The target was a bacterial protein containing a tyrosine-specific protein phosphatase domain. Its site, a surface of helices and adjoining loops near the C-terminus, was met by a nanobody using its framework and its three binding loops (CDR1 to CDR3).

Target sequence: MAAHGCAIANSYWVLPGRFLAGRYPCSVDEDEACGRLRWLLEQGIDFLIDLTEAGEAGLVPYTALLSKEAAGVRREVSHTRLSIPDMCTPSPRQMRRILDKLDEALQLGRTVYLHCYGGIGRTGTVVGCYLVRHGMSGPQAIAQIAQWRSLTPDGWKPSPETRPQTDLVLRWAQLD

Starting nanobody: EVQLVESGGGLVQAGGSLRLSCVASGITISNRLLAWYRQPPGNERDWVATIYEDEPVLADSVKGRFTVSRDNAKNTLYLQMNSLEPEDTATYYCWDFYERIWGQGTLVTVSS

Backbone model:
Amino acid sequence: MAAHGCAIANSYWVLPGRFLAGRYPCSVDEDEACGRLRWLLEQGIDFLIDLTEAGEAGLVPYTALLSKEAAGVRREVSHTRLSIPDMCTPSPRQMRRILDKLDEALQLGRTVYLHCYGGIGRTGTVVGCYLVRHGMSGPQAIAQIAQWRSLTPDGWKPSPETRPQTDLVLRWAQLD
Amino acid sequence: EVQLVESGGGLVQAGGSLRLSCVASGITISNRLLAWYRQPPGNERDWVATIYEDEPVLADSVKGRFTVSRDNAKNTLYLQMNSLEPEDTATYYCWDFYERIWGQGTLVTVSS
């Protein structure tokens, strides 16, 4: 039987084959975690932007397991933590830094996975500001995220998650 | 005290039209990012449309058939649904991104 990965539910492509967004890719169940990490590798992911704080909510770190899975298929992957406290918004300066790192990775030909814990609040905020930086209005960006997430099991939960997060996206054209 | 109340649902034949209303109280709708979602029987909610001021965006599945508007004087958000199909059968909800509240929903049933 082929050792296929298990797709990360609640992930969505912002740029098909180049920029995937979603939830924390690991689980306390090691088989499930391996399946999800293997699936990311199968999608070509080689650069992870991690919006969680270290030790957040007892989350099990995945970087060692990811490195082992990548080595098993002769891939190199990079992990960069650009943390945002859960349920919070970054300052405009912090958001610019995240977006610049994301743009740099994409320009260098990397395939990016951007995630927080649930893939809704912090992830939605960064994706929203990314879309605005690249030409959408704030409302268009939020609607686009809703459309992508409509194909996911948690798509019924609006994204971003908090009022300040939503406001940052709506105003990003003036703040970038 | 902040409430959204949907109405206008009902039974309609395929190809027909309905207009849904979402009346807001406790907030003024004119400065709000609002959305329509729908929940088909046995499934989770799906996004239908979002509006901020006069910039509506619709889901691909309803584009060309549905339109969204608001009447600030009546503090009401509308969803005009044309060329209805059986797969449009769902309970329709309005959503306010800032207060993070749902209405109670209004059922639309499209018979073939």

Every structure and outcome here came from computational prediction, and none was measured in an experiment. Residues are numbered sequentially along each chain, not by an antibody scheme. Each mutant was made from, and compared with, the best nanobody so far, called the reference.

## Mutant 1: position 97

Leucine in place of Phe97, in CDR3, was predicted to be very harmful. The phenylalanine had rested against the target's Ile142 and Pro158, and the mutant could not be placed reliably. Leucine is also hydrophobic, so the patch probably needed the breadth of a ring.

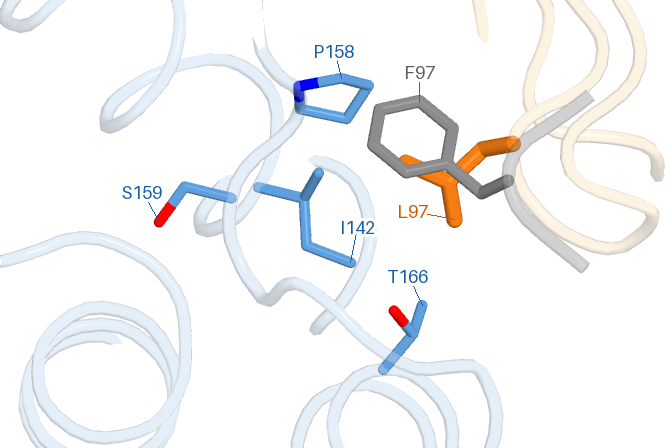
Leucine (orange) in place of Phe97 (gray), with target Ile142 and Pro158 (blue). Here and below, any dashes link polar atoms that lie close in one sampled model; the discussion ignores those that don't recur across predictions.

## Mutant 2: position 97

Tyrosine in place of Phe97 gave a predicted gain and became the reference. The ring still touched target Ile142, though no longer Pro158, while the neighbouring binder Tyr98 gained a hydrogen bond to target Arg163. The added hydroxyl may have helped indirectly, by resettling the loop.

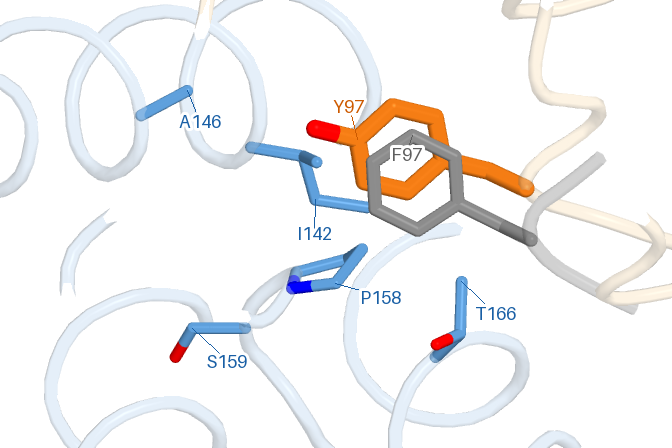
Tyrosine in place of Phe97, with target Ile142, Pro158 and Thr166.

## Mutant 3: positions 97 and 100

Leucine in place of Tyr97, with threonine in place of Arg100, brought a large predicted loss. Arg100, also in CDR3, had hydrogen-bonded to the target's Thr166 and the backbone of Pro160 and Glu161. No dependable complex emerged, but leucine at 97 had already done that alone, leaving threonine's share unknown.

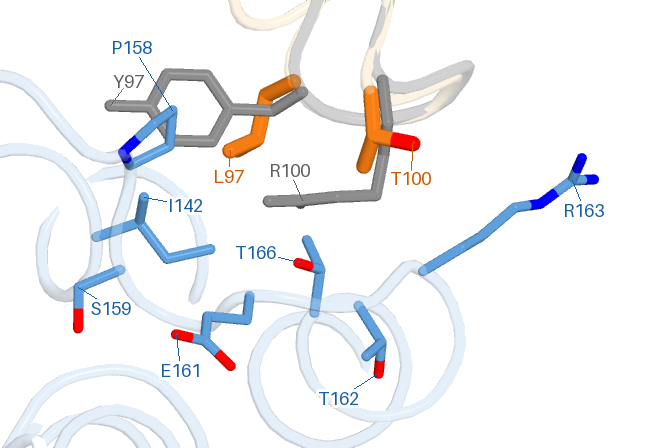
Leucine and threonine in place of Tyr97 and Arg100, with target Ile142 and Glu161.

## Mutant 4: positions 97 and 99

Leucine in place of Tyr97, now with asparagine in place of Glu99, was predicted to be very harmful, and the placement was again uncertain. Neutral asparagine could not reproduce Glu99's salt bridge to target Arg163, although the leucine alone might have explained the result.

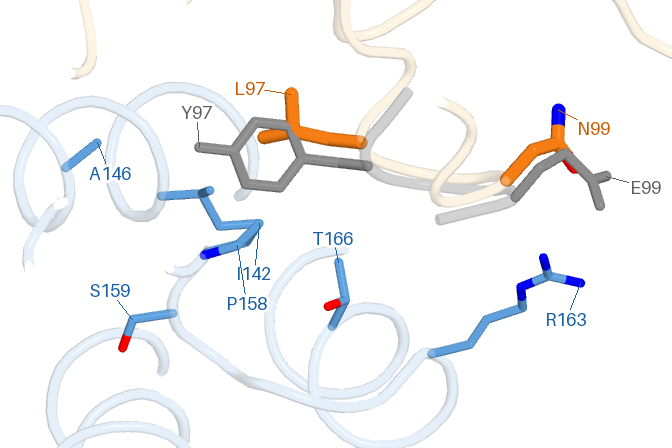
Leucine and asparagine in place of Tyr97 and Glu99, with target Ile142 and Arg163.

## Mutant 5: position 100

Valine in place of Arg100 was a predicted loss. Short and nonpolar, it only grazed target Glu161, Thr162 and Arg163. Arginine's hydrogen bonds disappeared, as did the one from binder Tyr98 to Arg163, suggesting that this position needed reach and polarity.

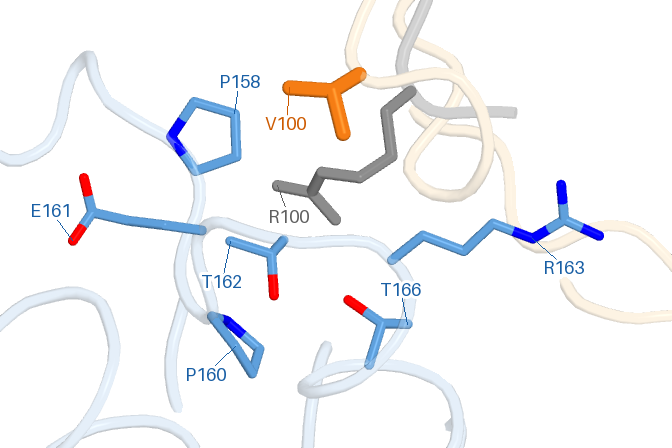
Valine in place of Arg100, with target Glu161, Thr162 and Arg163.

## Mutant 6: position 52

Isoleucine in place of Tyr52, in CDR2, was predicted to do great harm. The tyrosine had lain against target Pro139, and no convincing arrangement was found without it. Aromatic faces pair well with proline rings, a fit that branched isoleucine perhaps could not imitate.

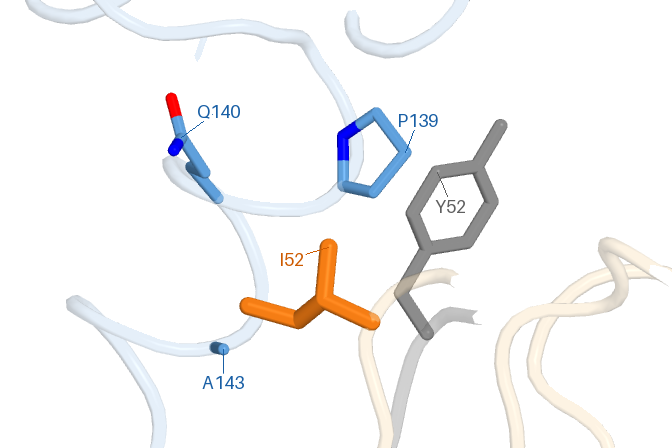
Isoleucine in place of Tyr52, with target Pro139.

## Mutant 7: position 98

Phenylalanine in place of Tyr98 was predicted to be helpful and was carried forward. This CDR3 ring gave up its hydrogen bond to target Arg163, but stayed against that residue and also reached Leu170. The added hydrophobic contact apparently outweighed the polar one.

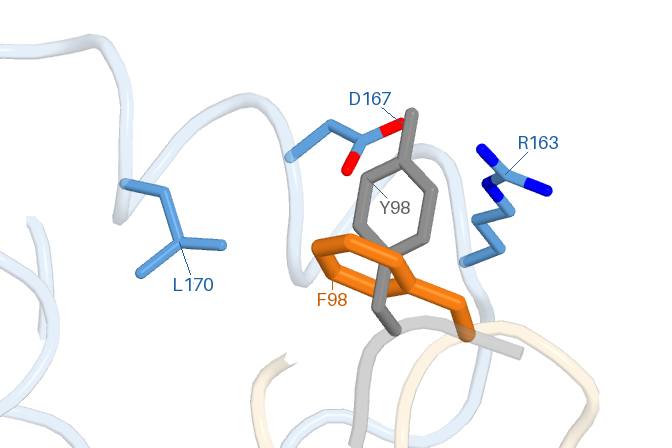
Phenylalanine in place of Tyr98, with target Arg163 and Leu170.

## Mutant 8: position 95

Tyrosine in place of Trp95, in CDR3, produced a predicted gain and a new reference. Both rings sat on target Pro158, and the differences lay elsewhere. Binder Tyr52 reached target Leu170, and binder Glu55 hydrogen-bonded to target Ser137. Less favorably, binder Arg100 lost its contacts with target Pro160 and Thr162, and binder Arg32 approached the like-charged target Arg163. The smaller ring may have let the whole nanobody sit better.

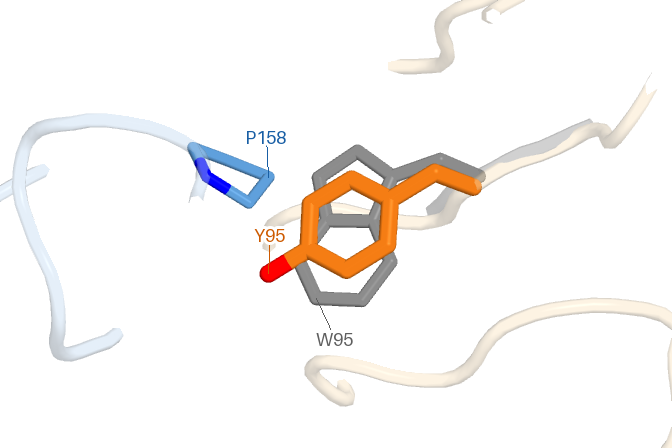
Tyrosine in place of Trp95, with target Pro158.

## Mutant 9: position 33

Glutamate in place of Leu33, in CDR1, caused a large predicted loss. Leucine had touched target Ile142, whereas the mutant had no trustworthy placement. Burying a charge against that hydrophobic side chain was probably too costly.

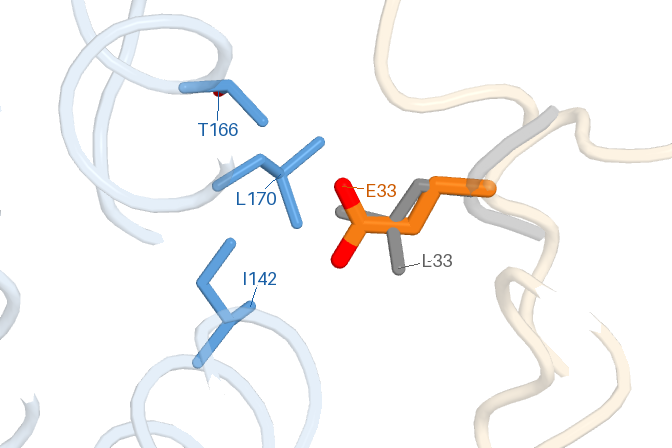
Glutamate in place of Leu33, overlaid on the earlier pose, with target Ile142, Thr166 and Leu170.

## Mutant 10: position 55

Glutamine in place of Glu55, in CDR2, was predicted to be very harmful. Glutamate had hydrogen-bonded to target Ser137 and leaned on Pro139, but glutamine held no lasting contact, and binder Tyr52 lost target Leu170. Since their sizes are similar, the carboxylate, a stronger hydrogen-bond acceptor than the amide, seemed to matter.

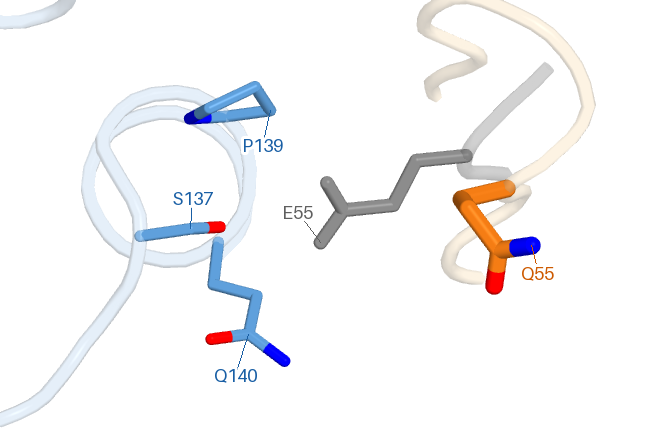
Glutamine in place of Glu55, with target Ser137 and Pro139.

## Mutant 11: position 50

Aspartate in place of Thr50, in CDR2, led to a large predicted loss, with no reliable complex. Threonine had merely brushed target Ala143, so the lost contact explained little. More likely, a charge was poorly tolerated so near a nonpolar surface.

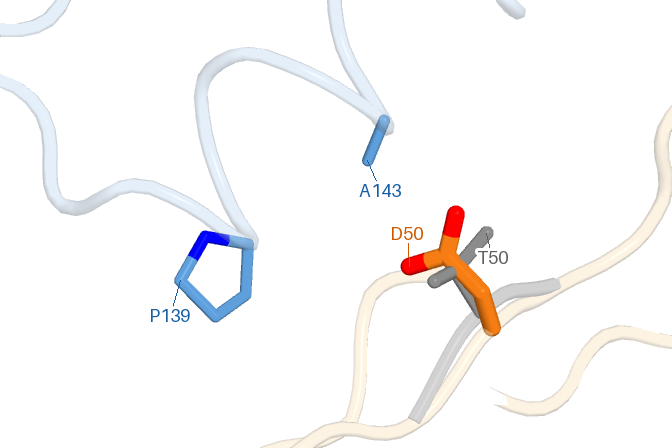
Aspartate in place of Thr50, overlaid on the earlier pose, with target Pro139 and Ala143.

## Mutant 12: positions 57 and 100

Asparagine in place of Val57 and glutamine in place of Arg100 were together predicted to be helpful, and both entered the reference. In CDR2, Asn57 kept valine's contact with target Ala143 and added Gln140, a suitably polar neighbour. Gln100 lay against target Thr162, giving up arginine's hold on Glu161. This mutant alone could not apportion the credit.

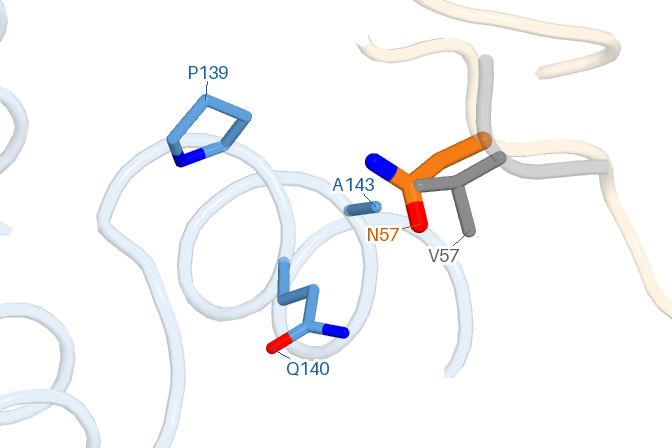
Asparagine in place of Val57, with target Gln140 and Ala143.

## Mutant 13: position 100

Arginine in place of Gln100, a reversion, was predicted to be harmless but no better, so glutamine stayed. Arginine traded the contact with target Thr162 for its earlier hydrogen bond to the Glu161 backbone. With either long polar residue serving, the preceding gain probably came from Asn57.

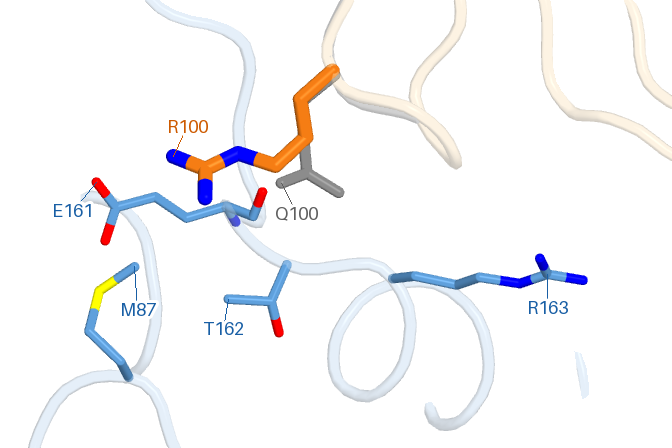
Arginine in place of Gln100, with target Glu161 and Thr162.

## Mutant 14: positions 52 and 95

Serine in place of Tyr52, with valine in place of Tyr95, gave a predicted loss. Ser52 still met target Pro139 but not Leu170, and Val95 scarcely reached target Pro158. Binder Tyr37 shifted from Pro158 to target Trp156, and binder Tyr97 lost target Thr166. Removing both rings plausibly loosened the packing, despite new contacts from binder Gln100, but neither substitution was tested alone.

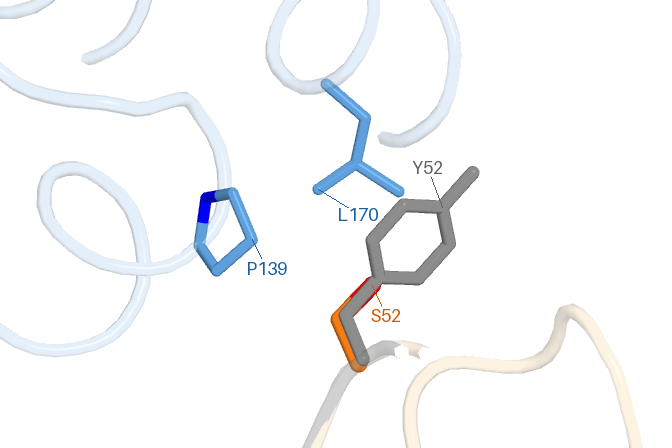
Serine in place of Tyr52, with target Pro139 and Leu170.

## Mutant 15: positions 52 and 97

Glutamate in place of Tyr52, with phenylalanine in place of Tyr97, was predicted to be very harmful. Both positions kept their partners, so the contacts did not explain it. A charge beside target Pro139 and Leu170 may have been costly, and phenylalanine had already fared worse than tyrosine at 97.

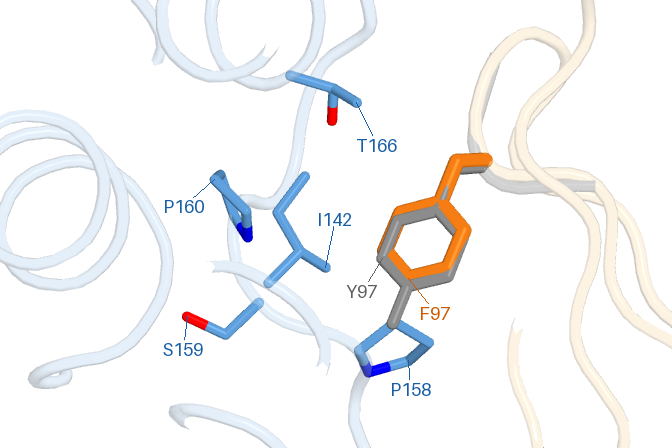
Phenylalanine in place of Tyr97, with target Ile142, Pro158 and Thr166.

## Mutant 16: position 98

Leucine in place of Phe98 was a large predicted loss. It touched target Arg163 and Thr166 but fell short of Leu170. Binder Glu55 and Asp60 also lost their packing against target Pro139 and Gln147, respectively. The longer, flat ring may have steadied the wider interface.

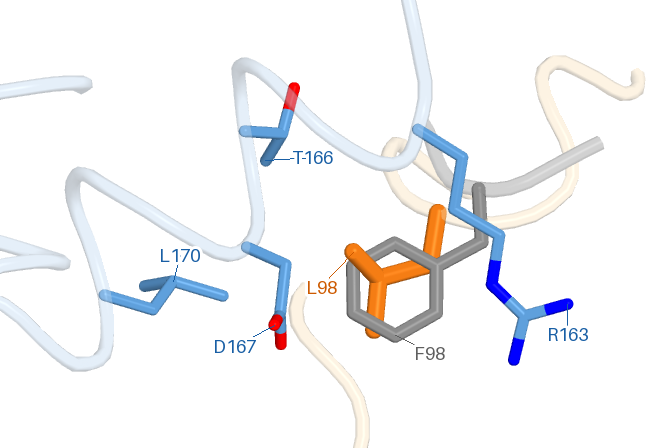
Leucine in place of Phe98, with target Arg163, Thr166 and Leu170.

## Mutant 17: position 55

Tyrosine in place of Glu55 was predicted to be strongly harmful. The hydrogen bond to target Ser137 and the contact with Pro139 vanished, and tyrosine found no stable partner. Binder Leu33 gained target Pro139 and Ala143, evidently without compensating. As with glutamine, the missing carboxylate was a likely cause.

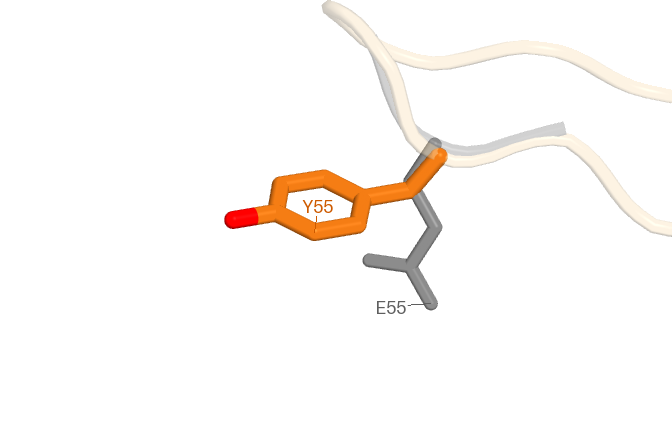
Tyrosine in place of Glu55, with the old binder overlaid on the new pose and no target residue near enough to draw.

## What the predictions favored

The best design was mutant 12, a large predicted gain over the start. It carried the substitutions Asn57, Tyr95, Tyr97, Phe98 and Gln100, and its interface was modelled with confidence.

Final nanobody: EVQLVESGGGLVQAGGSLRLSCVASGITISNRLLAWYRQPPGNERDWVATIYEDEPNLADSVKGRFTVSRDNAKNTLYLQMNSLEPEDTATYYCYDYFEQIWGQGTLVTVSS

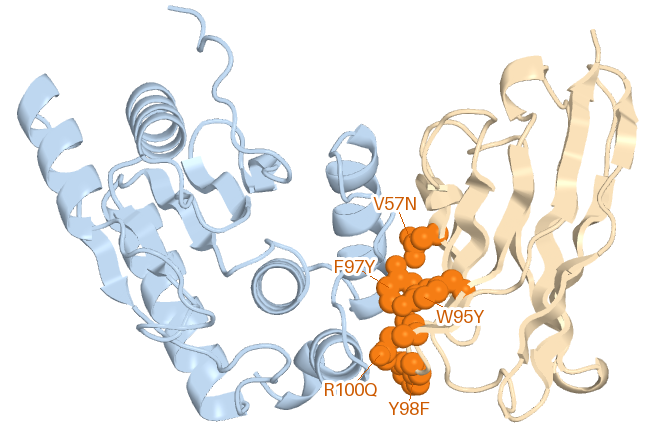
The final complex, with the target pale blue, the binder pale orange and the substituted side chains as orange spheres.

The predictions favored aromatic rings over the target's nonpolar patches: tyrosine at 52 against Pro139 and Leu170, tyrosine at 95 against Pro158, tyrosine at 97 against Ile142, Pro158 and Thr166, and phenylalanine at 98 spanning Arg163 to Leu170. Binder Leu33 also covered Ile142. Framework contacts, including binder Trp47 on target Ala143, Ala146 and Gln147, went untested.

Around those rings, they favored particular polar residues on the binder: glutamate at 55 for target Ser137, probably asparagine at 57 for target Gln140, and glutamine or arginine at 100. They argued against replacing the rings with aliphatic or small side chains, putting a short nonpolar residue at 100, giving up the carboxylate at 55, or introducing negative charge at 33, 50 and possibly 52.